Scientist: The target is a glycosyltransferase from Bacillales, with this sequence: MQKIEAKPLKKGINLVGYARAEFGLGESCRLAAKAIQSTNIPFGIINYSLPHVKSLDFTWKHKEITDPIHDINIFHINPDVFPTAYMQLGHQFFNGRYNIGYWHWELPELPELPREWYISLKLVDEVWVPSSFVLEAISKKTNLPVTRIPHCIQVECSEGITREHFNLPTDCFLFLSMYDPNSIQQRKNPVASIQAFQKAFSKDDPSVGLVLKINNSNLNFAEVKQIQHLIRDNSNIYLINQSLNRGEVNALIQSVDCVVSLHRSEGFGLVLAEAMYLGKPVIGTNWSGNTDFMNADNSCPVNYNLVPIKQNYGPYKQNQIWAEPDIEHAAYFMRQLTSNQTQCNLIAKKGQETIITYFSPNVTGNMIEKRLIELGCI

The starting minibinder is: SLEEEIMYWAFYQQVKNGTAYLKKKGKITEEKRDELIEEAIELLKANPKQRELIEKRIEEIWKVIMSN

Colleague: The structures and binding outcomes here are all predictions, with no experimental measurements behind them.

Scientist: What does I6D do, in the binder's first helix?

Colleague: It is predicted to be harmful. The original isoleucine rests against a hydrophobic patch formed by the target's Y86, M87, I119 and L123. With aspartate there, the binder cannot be placed reliably on the target. A likely reason is that burying a carboxylate strips away its water, and this patch offers little in return. The starting design remains the current lead.

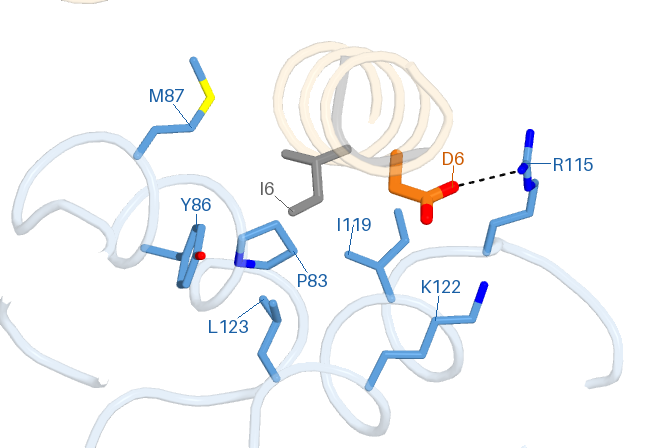
Binder mutation I6D, with the old side chain in gray, the new one in orange and target residues, including Y86, M87, I119 and L123, in blue. These views use one predicted model apiece and draw its polar contacts as dashes; the discussion ignores those that don't recur across predictions.

Scientist: And if I6D comes together with E3D?

Colleague: That pair is also predicted to be harmful. The binder's E3, in the first helix, only grazes the target's Y86, and aspartate keeps its charge on a shorter side chain. This mutant has no dependable bound position either. Since I6D does damage alone, there is no need to blame E3D, though it provides no rescue.

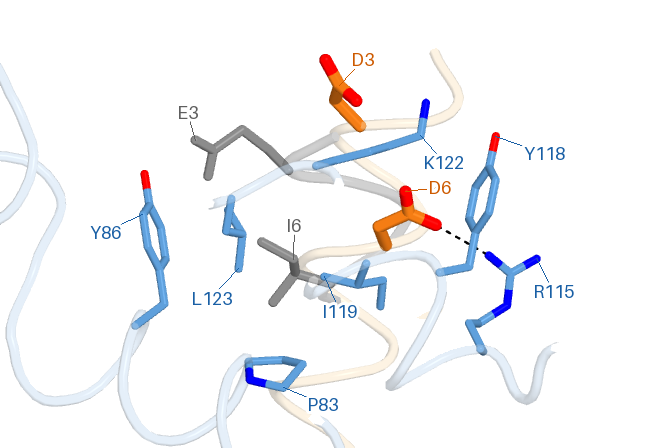
Binder mutations I6D and E3D, with target residues including Y86, I119 and L123.

Scientist: How about E3I with E5Y?

Colleague: Harmful, according to the prediction. In the current lead, E5 on the first helix forms a salt bridge with the target's R115 and leans on its I119. Tyrosine cannot supply that charge pairing, which may be why no convincing complex emerges. But E3I also replaces a charged side chain near the target's Y86, and the effects cannot be separated. Neither is kept.

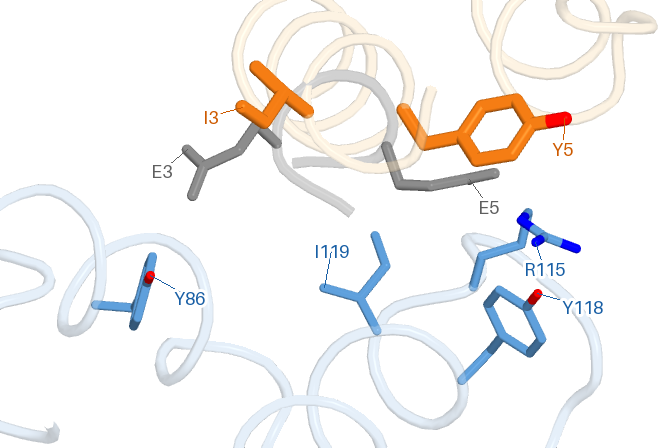
Binder mutations E5Y and E3I laid onto the earlier design's pose, with target residues Y86, R115, Y118 and I119.

Scientist: What happens with I6F and K45G?

Colleague: This mutant is predicted to be harmful, and its placement is uncertain. Phenylalanine keeps binder position 6 hydrophobic, but its ring may be too bulky for the space isoleucine fills. In the second helix, K45G removes a side chain that touches the target's L113, and glycine tends to destabilize helices. Either could be responsible, and both are dropped.

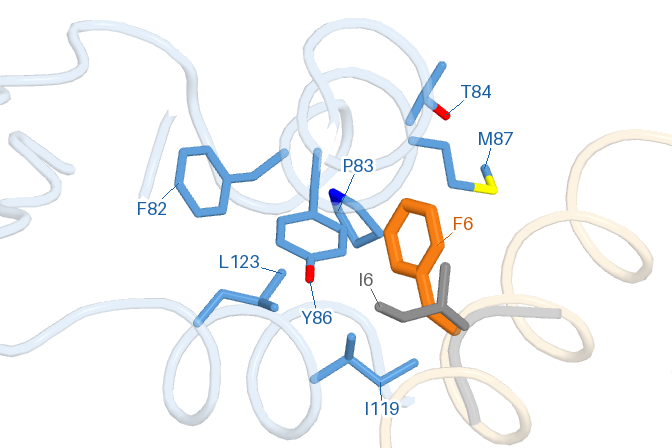
Binder mutation I6F laid onto the earlier design's pose, with target residues including P83, Y86, M87, I119 and L123.

Scientist: And I6V with K24R?

Colleague: Together they are predicted to be helpful, and both enter the current lead. Valine, branched like isoleucine but smaller, keeps the target's Y86, M87, I119 and L123 as neighbors and adds P83. The binder shifts, so that its M7 meets the target's M87, its W9 reaches R115 and its A10 reaches P83. Meanwhile W9 leaves the target's D80 and T84, and binder I41 leaves target L113.

Position 24, further along the first helix, makes no lasting contact as lysine or arginine. Valine is therefore the more plausible cause, perhaps by letting the helix settle differently, but no mutant isolates it.

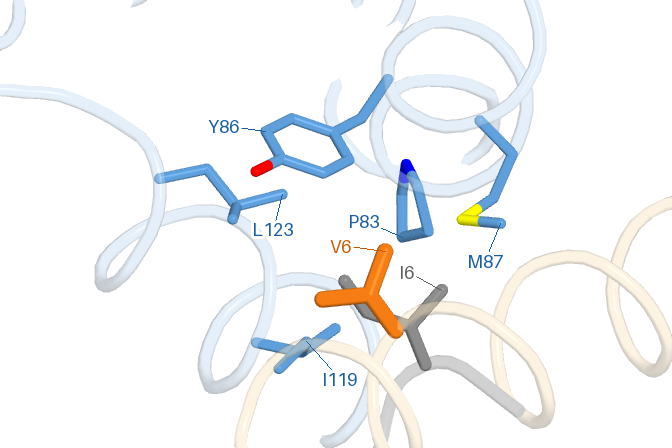
Binder mutation I6V, with target residues P83, Y86, M87, I119 and L123.

Scientist: What does W9Y do on that background?

Colleague: It is predicted to be very helpful, and it joins the current lead. At this first-helix position, tryptophan and tyrosine both lie against the target's P83, R115, E116 and I119, so the contacts alone do not explain the large gain. Possibly a smaller ring with a hydroxyl fits better where nonpolar and charged residues meet.

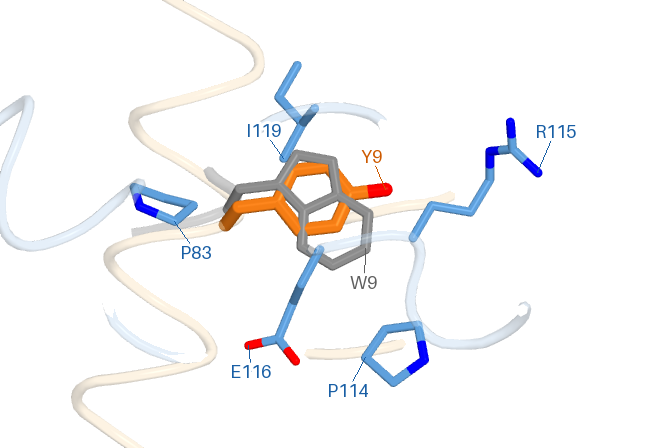
Binder mutation W9Y, with target residues P83, P114, R115, E116 and I119.

Scientist: How does Q14E fare alongside E39L?

Colleague: The combination is predicted to be harmless, with no real gain, so it is not carried forward. The binder's Q14, in the first helix, brushes the target's T84, whereas glutamate there has no regular partner. Position 39, in the second helix, has none before or after. The binder's L2 also loses touch with the target's L123, at no apparent cost.

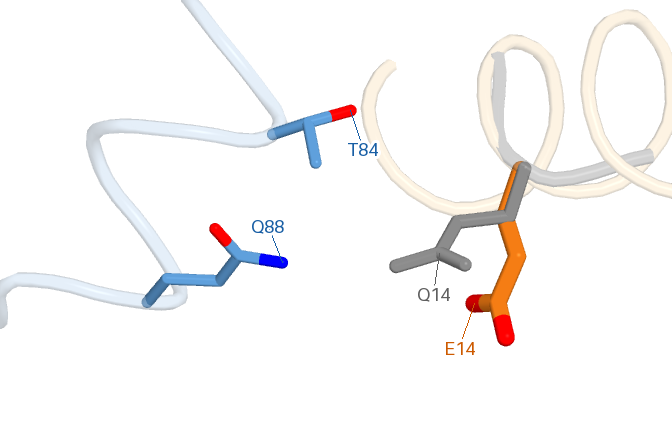
Binder mutation Q14E, with target residues T84 and Q88.

Scientist: What about N47D, in a loop of the binder?

Colleague: The prediction is neutral. Neither asparagine nor aspartate there engages the target consistently. Elsewhere, binder Y9 picks up target P114 while binder L2 lets go of target L123. The current lead stays as it is.

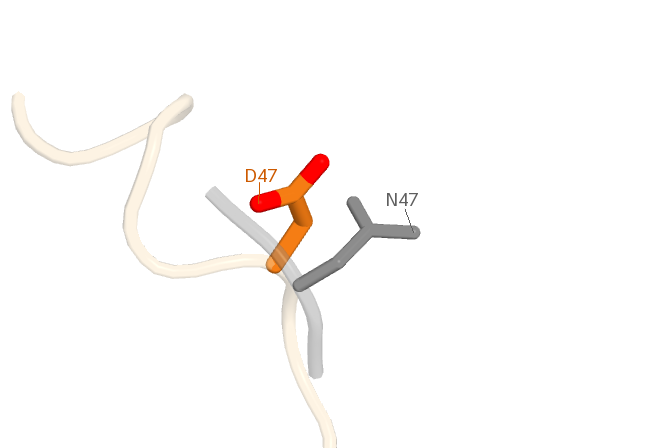
Binder mutation N47D, with no target residue close enough to be drawn.

Scientist: And Q14E by itself?

Colleague: Alone, it is predicted to be severely harmful. The binder no longer has a reliable bound position, which is hard to explain by the loss of a light touch on the target's T84. A new negative charge near the interface could be unfavorable, yet the same glutamate is tolerated alongside E39L. Removing the charge at binder position 39 might compensate, but the contacts do not show how. The current lead keeps Q14.

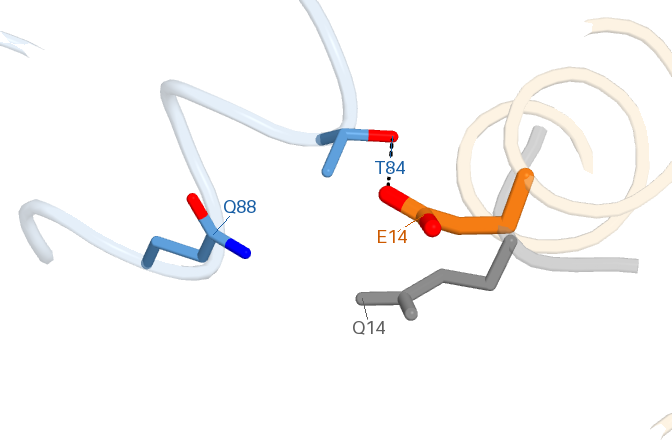
Binder mutation Q14E, shown with the target's T84 and Q88.

Scientist: What comes of reversing a charge with E42K?

Colleague: That is predicted to be harmless, but no improvement. This second-helix position has no persistent contact with the target, whichever charge it carries. The binder's Y9 again gains the target's P114 without an overall benefit, and the mutation is left out.

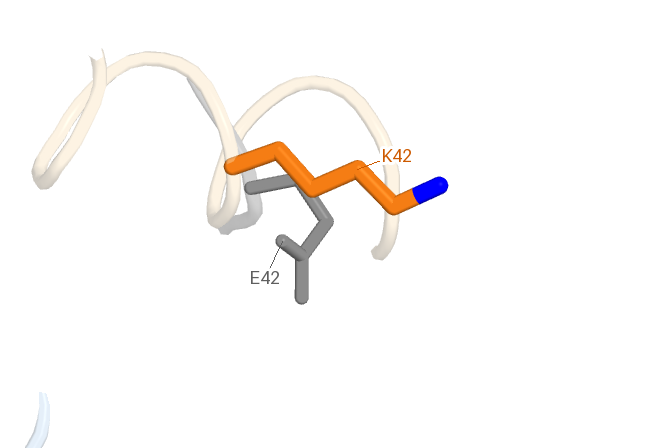
Binder mutation E42K, with no target residue near enough to show.

Scientist: And L44T, in the same helix?

Colleague: A harmful change, by the prediction. In the current lead, L44 only just reaches the target's P114, and threonine loses even that. So small a contact may not be the whole explanation. Threonine is more polar and less suited to helices than leucine, so it could also unsettle the binder's own fold. Leucine stays.

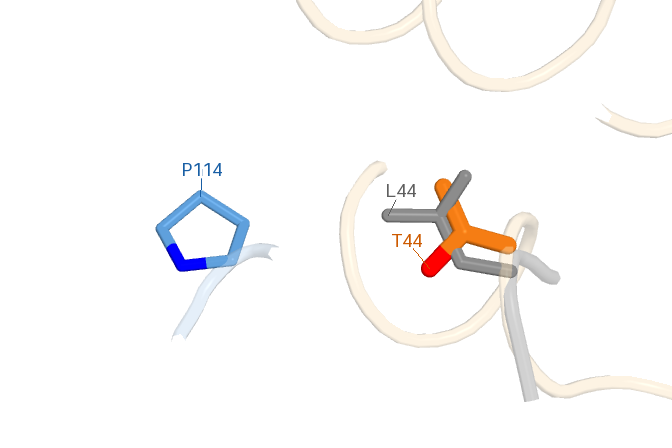
Binder mutation L44T, with target residue P114.

Scientist: How does M7L turn out?

Colleague: It is predicted to be harmful, so M7 is retained. Both side chains reach from the first helix to the target's M87, so no lost contact accounts for it. Perhaps flexible, unbranched methionine adapts to that surface better than leucine does.

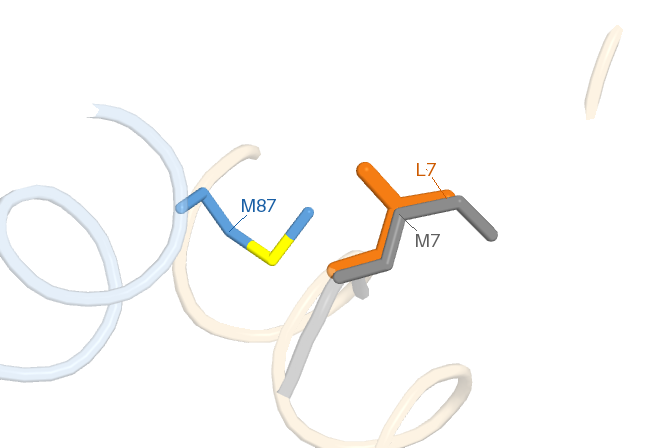
Binder mutation M7L, with target residue M87.

Scientist: What about N47D combined with E55K?

Colleague: The pair is predicted to be helpful, and both mutations are carried forward. Neither the loop position nor position 55, in the third helix, holds a steady contact with the target before or after. A salt bridge between binder E5 and target K122 even disappears, so the contacts do not explain the gain. Since N47D alone is neutral, the benefit seems to need E55K, by itself or in combination, possibly through the binder's charge distribution or stability.

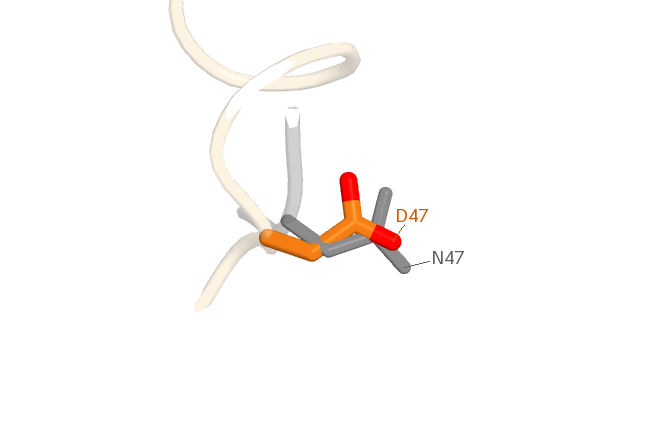
Binder mutation N47D, with no target residue within drawing distance.

Scientist: Which design is best overall?

Colleague: That one, carrying I6V, W9Y, K24R, N47D and E55K. It is predicted to be far better than the start, and its interface is modelled with confidence.

Its sequence is: SLEEEVMYYAFYQQVKNGTAYLKRKGKITEEKRDELIEEAIELLKADPKQRELIKKRIEEIWKVIMSN

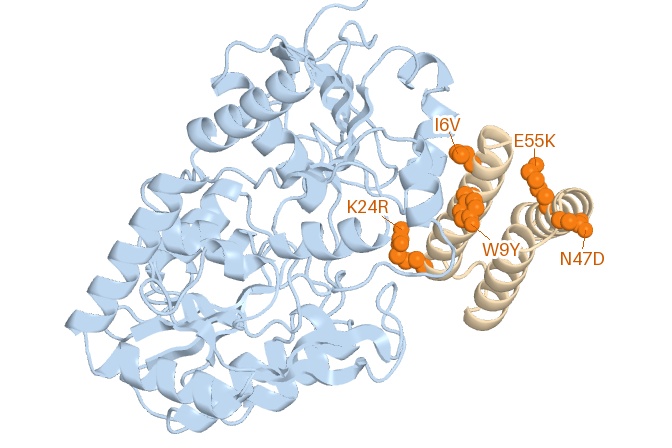
The whole final complex, with the target in pale blue, the binder in pale orange and the side chains that differ from the start as orange spheres.

Scientist: So what does this target want from a binder?

Colleague: The predictions favor an interface carried by the first helix, with a closely fitted hydrophobic face. The binder's V6 sits among the target's P83, Y86, M87, I119 and L123. Around it, binder L2 meets target K122 and L123, binder E5 meets I119, M7 meets M87, and the small A10 lies against P83, T84 and M87. Methionine is preferred to leucine at position 7. The clearest single gain is tyrosine over tryptophan at position 9, against the target's P83, R115, E116 and I119.

Further along, the modelled interface turns polar. The binder's Q13 hydrogen-bonds to the backbone of target P79, D80 and T84, and to the side chains of T84 and E116. Binder K16 forms a salt bridge with that same E116, while binder Y12 rests on target P114 and E116, and binder Y21 on target H52. No mutant varies these positions, so their support is structural only.

The predictions argue against aspartate at binder position 6, threonine at 44 and Q14E on its own. They also disfavor I6F with K45G and E3I with E5Y, though only as pairs. Away from the interface they favor D47 with K55, so residues that do not touch the target deserve attention too.